# Side-chain swaps in a minibinder against a MarR family regulator

The target was a MarR family transcriptional regulator from Pseudomonadota, or possibly one domain of it.

Target sequence: MSRVKSSPLIQLVDEVSRLQGRFTSLFEPVQSYSGLKRMGDLVLNAVYEADSPPTVPQIGRSLGHPRQVIQRVVNELAADGLLERLPNPDHKRAPLLGVTDRGRALKETTDDVALDIANTFLQYAADAEECTRLARELRELRRALEAFARETQEADEA

Starting binder: SLEDTDEPLTWSEIMIVVKEEAAKQGVEDKYPVIFKVLNVVFDNGGKFTYAQVIEATRKVIAELQ

In silico complex, binder last:
Amino acid sequence: MSRVKSSPLIQLVDEVSRLQGRFTSLFEPVQSYSGLKRMGDLVLNAVYEADSPPTVPQIGRSLGHPRQVIQRVVNELAADGLLERLPNPDHKRAPLLGVTDRGRALKETTDDVALDIANTFLQYAADAEECTRLARELRELRRALEAFARETQEADEA
Amino acid sequence: SLEDTDEPLTWSEIMIVVKEEAAKQGVEDKYPVIFKVLNVVFDNGGKFTYAQVIEATRKVIAELQ
């Protein structure tokens, strides 16, 4: 085993990357029938799930993607009639984003397909309690990585 | 009931009608039907009655076979 693969964190990163590939394959019918690319689905979901209409920079921070990437995806979703731009009284140059009726219908339809796929997999091959536990543990690690990145960024800039 | 109204259906009601009609027609994979009917509804102004949704659903099912 190489020195790199003996690191527990690097082993975990390798498995997460492989797992991501398998989840993409498992849920491929969602994208095949909806016509949305992965980033389109993620951005539409981020606006749909938000407690209040978000801005592009807020979505970028939430998803961990550059603002320029998010802006391009938002423009495409708006051109397809799935998102709309709303006035932002706090920042006139940063519009708020809302989901249109068509976008909501598409999101809810894709959710139905995704749930059908997930429930089928859980009946076949997985323990729902274990999925919940793993999701919680991965969330804790993600938050630790976010805190580390924030402190490293602040130290470099100070 | 939804079949007793001449008024346009809400999107939630459309989804119910499409799912039920696909099931009645014996369609095993209903999700392509649902997504195609979605596009028909929005390409045609977004206001469909029960009868219009049924007709669109049956047309889509026929096209997929």

All structures and binding effects described here were inferred by computation, not observed in experiments.

## The binder's aromatic side chains

The first variant, F35I in binder helix 2, was inferior to the start by the score. Neither design could be placed reliably on the target, so contacts could not explain the difference. The start remained the running best, the design on which each variant was built until a superior one replaced it.

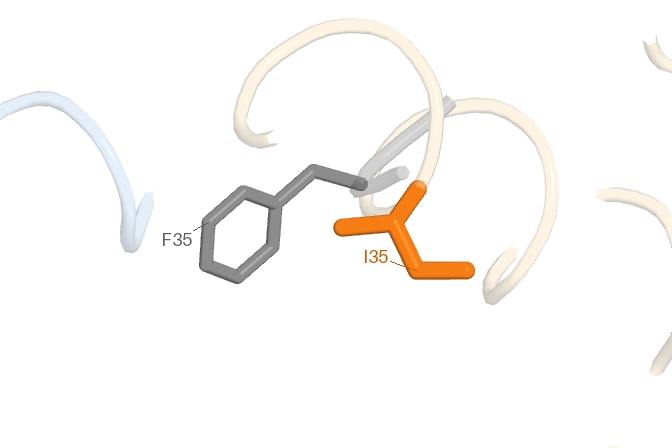
F35I, with the old binder laid onto the new pose, the old side chain gray and the new one orange; target residues, blue elsewhere, are too distant to appear. These views use one predicted model apiece and draw its polar contacts as dashes; a bond that most other predictions lack is treated as absent in the text.

W11L, in helix 1, left predicted binding unchanged. The leucine rested against target A105, but this small nonpolar contact brought no evident advantage, and the binder kept W11.

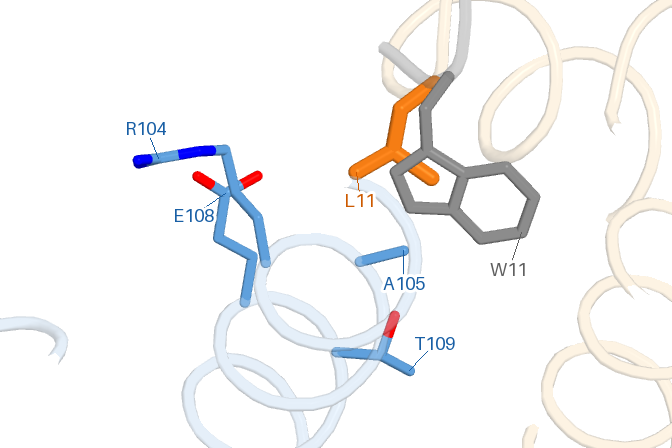
W11L beside target R104, A105, E108 and T109.

W11F+D43K, one swap in each of those helices, reduced predicted binding. It shrank an aromatic side chain and reversed a charge, but with no dependable model of the complex, neither change could be singled out.

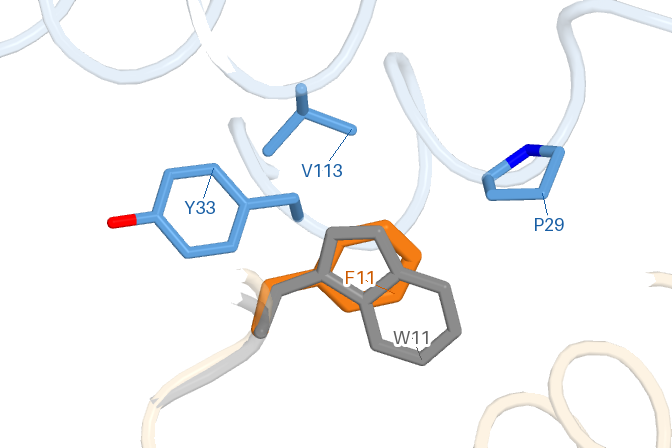
W11F near target P29, Y33 and V113, with the old binder laid onto the new pose.

F42L, in helix 2, was predicted to stabilize the complex. The binder now took up a defined position, with its L42 against target R102 and A105. Leucine may have fitted more easily than phenylalanine beside the alanine methyl group and the arginine's hydrocarbon stem. This variant became the running best.

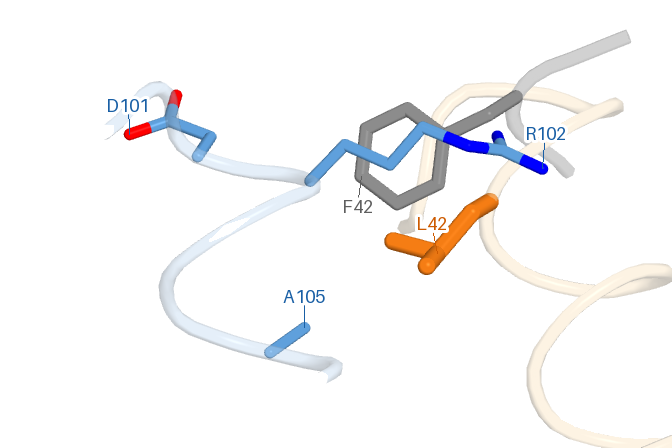
F42L with target D101, R102 and A105.

## Around target Y33, T109 and D112

With D29Y, in a binder loop, predicted binding was greatly reduced. The aspartate had formed a hydrogen bond to target Y33, and after the swap the binder's placement became uncertain. A bulky ring probably could not stand in for that short hydrogen-bond acceptor.

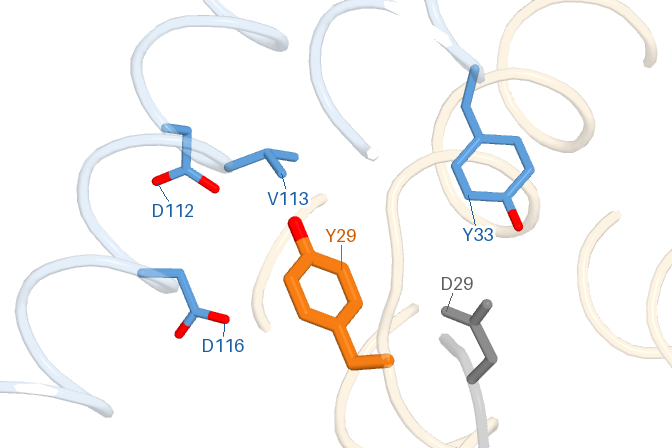
D29Y laid onto the earlier pose, with target Y33, D112, V113 and D116.

K19V+F35N was far inferior by the score. Binder K19, in helix 1, had formed a salt bridge with target D112, while binder F35 had lain against target Y33, S34, L106, T109, T110 and V113. The variant had no convincing docked arrangement. Losing the charge, the broad nonpolar surface or both could have been responsible.

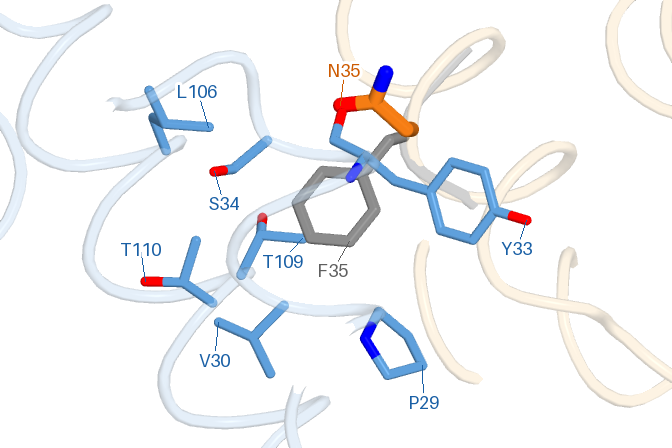
F35N laid onto the earlier pose, near target residues including Y33, S34, L106, T109 and T110.

M15F, in helix 1, was predicted to stabilize the complex greatly. Methionine had touched target T109, whereas the ring lay across target D112, V113 and D116. Nearby, binder S12 gained a hydrogen bond to target D112, binder K19 moved its salt bridge from target D112 to D116, and binder Y31 also came against that aspartate. The rigid ring apparently covered the valine and the carbon portions of the aspartates while helping its neighbours find partners. The swap was carried forward.

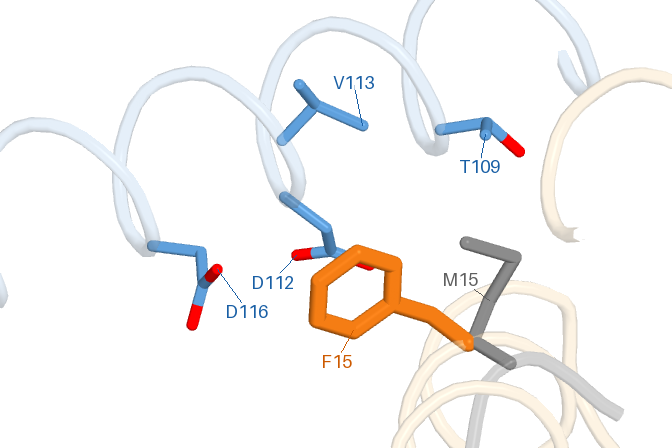
M15F with target T109, D112, V113 and D116.

F35L sharply reduced predicted binding. The phenylalanine had still spanned the patch from target Y33 to V113, and with leucine the binder could no longer be placed with confidence. Both side chains are hydrophobic, so the ring's size and flat shape probably mattered.

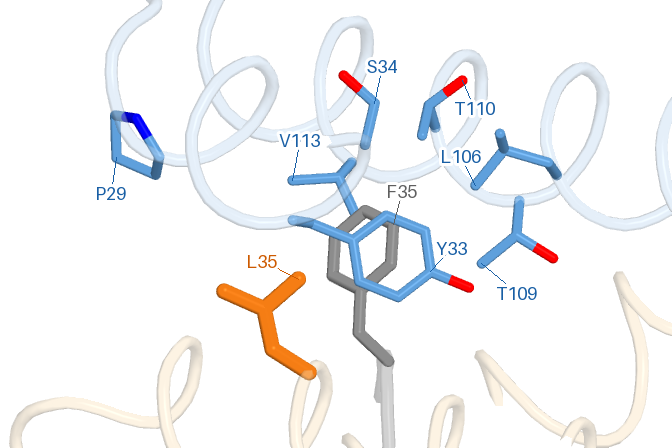
F35L among target P29, Y33, S34, L106, T109, T110 and V113.

F15L+L38A was inferior by the score. Binder L15 touched target T109 and D112 but missed V113 and D116. In helix 2, binder L38 had met target A105, L106 and T109, while alanine only grazed T109. Binder S12 lost its hydrogen bond, and the salt bridge from binder K19 returned to target D112. New hydrogen bonds from binder W11 to target T109 and the A105 backbone apparently did not make up for these losses.

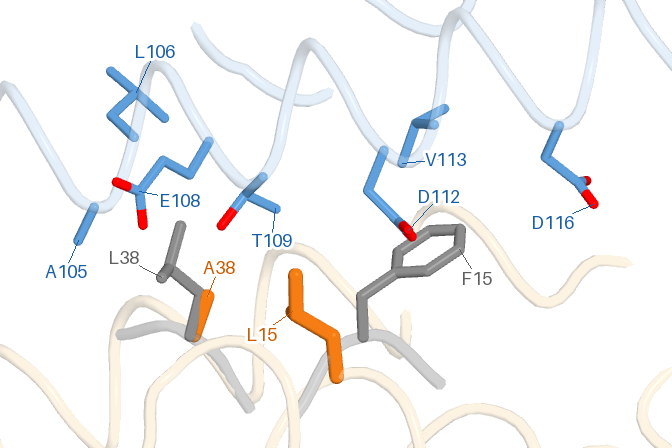
F15L+L38A with target A105, L106, E108, T109, D112, V113 and D116.

E28K+L38V improved predicted binding. Binder position 28, in a loop, made no lasting target contact with either side chain, and binder V38 kept only the contact with target T109. The contacts therefore did not explain the gain. Valine may have fitted more comfortably, or lysine may have complemented the acidic target surface from a distance. Both swaps entered the running best.

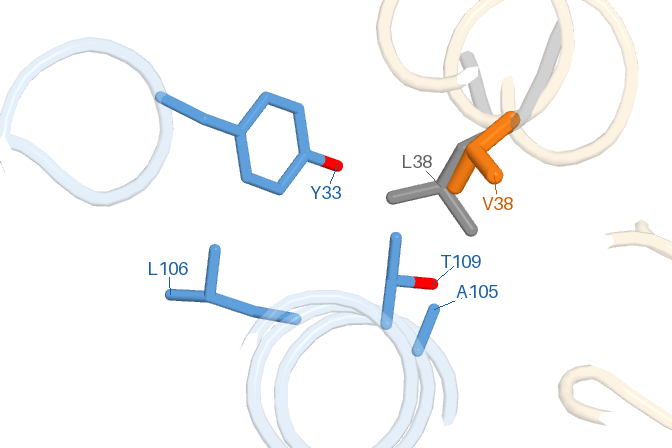
L38V with target Y33, A105, L106 and T109.

## Binder helix 2 near target R102

Predicted binding was unchanged by L42M. Methionine met target R102 and A105 as leucine had. Binder W11 gained a hydrogen bond to target D101, and binder N39 gained packing and a hydrogen bond with target Y33, a reminder that extra modelled contacts need not improve a design. Leucine stayed.

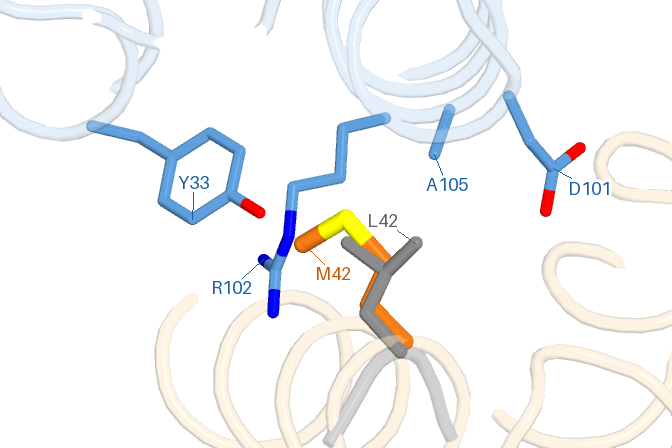
L42M with target Y33, D101, R102 and A105.

N39D was superior by the score. Asparagine had only brushed target R102, whereas aspartate settled against target Y33 and formed a hydrogen bond with it. The two side chains are nearly the same size, so the gain plausibly came from the carboxylate, a stronger acceptor for a tyrosine hydroxyl and a suitable neighbour for arginine. This became the running best.

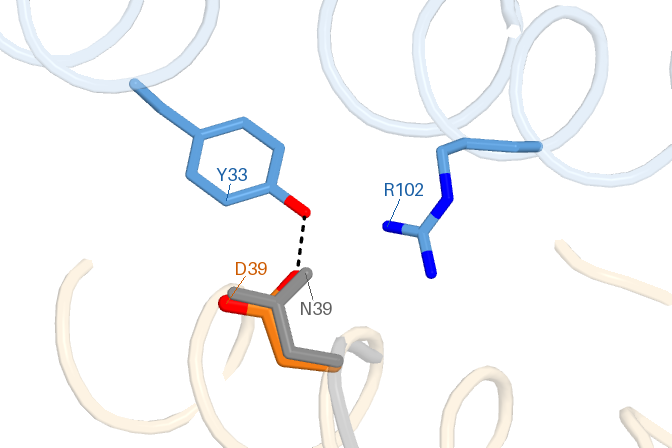
N39D with target Y33 and R102.

L42W was about level with the running best by the score. Tryptophan lay against target D101 and R102 instead of R102 and A105. Binder D39 gained a salt bridge with target R102, but binder W11 lost contact with target R104 and E108. These changes may have cancelled out, and the swap was not kept.

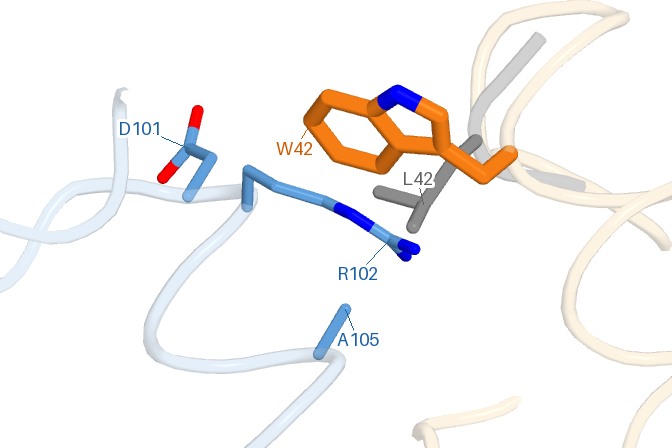
L42W with target D101, R102 and A105.

## Around target P29, V113 and D116

Y31V, early in helix 2, was predicted to destabilize the complex severely. Tyrosine had nestled among target P29, V113, D116 and I117 and formed a hydrogen bond to D116. Valine, much shorter and lacking a hydroxyl, presumably could not fill that role, and no reliable placement emerged.

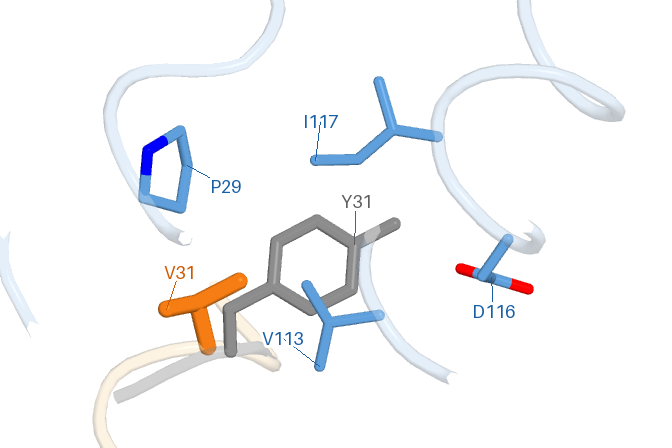
Y31V laid onto the earlier pose, with target P29, V113, D116 and I117.

By the score, Y31I was also far inferior. Isoleucine retained the nonpolar contacts with target P29, V113 and I117 but lost both the packing and the hydrogen bond with D116. This suggested that the site needed tyrosine's reach, ring or hydroxyl as well as its hydrophobicity.

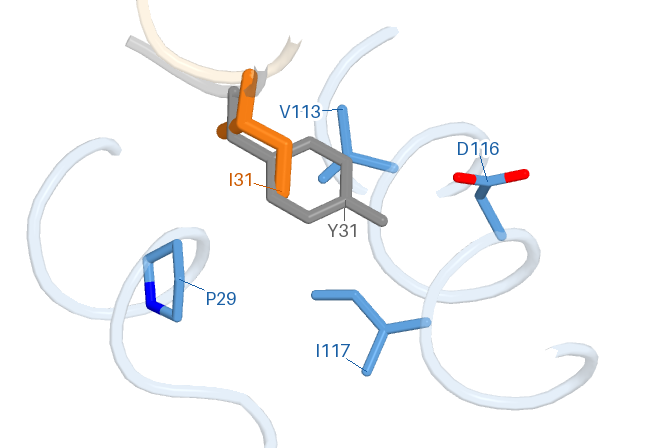
Y31I with target P29, V113, D116 and I117.

F15R+V38F greatly reduced predicted binding. Binder R15 formed salt bridges with target D112 and D116 but gave up V113, while binder F38, like valine, touched only target T109. Binder W11 left target R104 and A105 and met T109, binder S12 lost its hydrogen bond, and binder F35 gained contact with target V30. Charge pairing may have been a poor trade for nonpolar packing, or the bulk at position 38 may have shifted the binder; the two effects could not be separated.

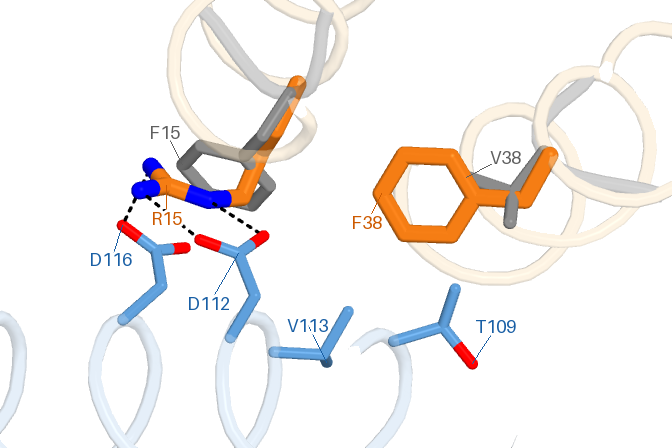
F15R+V38F with target T109, D112, V113 and D116, the old binder laid onto the new pose.

P32K, in helix 2, left predicted binding unchanged. Neither side chain held a persistent target contact, which probably explained the tolerance. Binder F35 exchanged target P29 for T110, and the running best kept its proline.

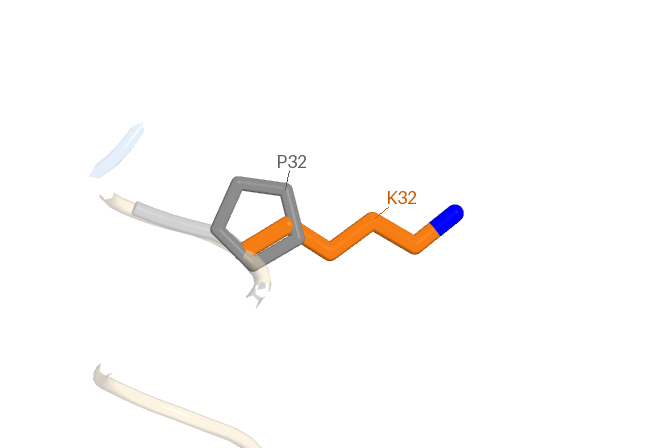
P32K, with no target residue near enough to be drawn.

F15L alone was predicted to destabilize the complex strongly. Leucine retained target D112 but lost V113 and D116, and binder W11 parted from target R104 and E108. This isolated a swap earlier paired with L38A, though in a different background, and supported the inference that the ring's wider coverage mattered.

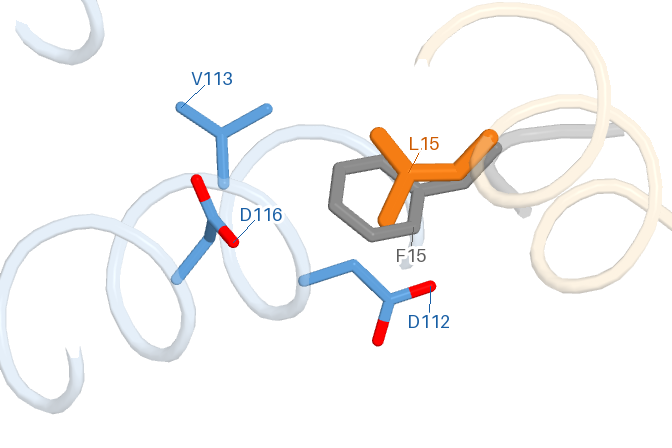
F15L with target D112, V113 and D116.

Y31K was far inferior by the score. Lysine could in principle have paired with target D116, but the model gave no trustworthy arrangement. A flexible, charged chain was probably a poor substitute for a ring against target P29, V113 and I117.

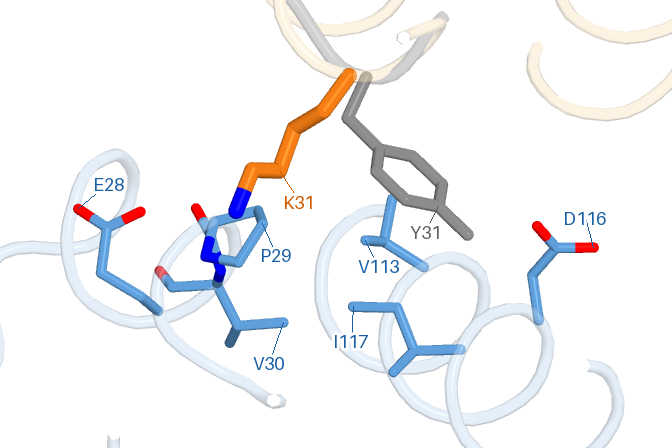
Y31K laid onto the earlier pose, with target E28, P29, V30, V113, D116 and I117.

## The whole interface

The best design overall carried M15F+E28K+L38V+N39D+F42L. It was far superior to the start by the score, and its interface was predicted with confidence.

Final binder: SLEDTDEPLTWSEIFIVVKEEAAKQGVKDKYPVIFKVVDVVLDNGGKFTYAQVIEATRKVIAELQ

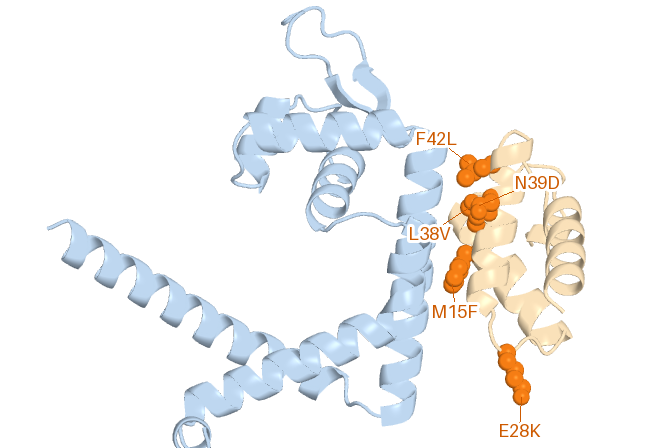
The final complex, with the target pale blue, the binder pale orange and the side chains that differ from the start as orange spheres.

The predictions favored three binder rings around target V113: F15 reaching target D112 and D116, Y31 meeting target P29 and I117 while hydrogen-bonding to D116, and F35 covering target P29, Y33 and T109. They also favored aspartate at binder position 39, facing target Y33. At binder position 42, beside target R102, leucine was preferred to phenylalanine, with methionine and tryptophan about as good as leucine. Binder V38 and K28 were favored together but never tested apart.

Around this core, binder W11 lay against target R104, A105 and E108, and binder S12 formed a hydrogen bond to target D112. Salt bridges joined binder K19 and K30 to target D116, and binder D43 to target R102. The individual worth of these outer contacts was not established.

The predictions argued against replacing any of the three rings with an aliphatic or charged side chain, even one as similar as leucine, and against tyrosine at binder position 29. They favored keeping the aromatic packing intact and arranging polar partners around it.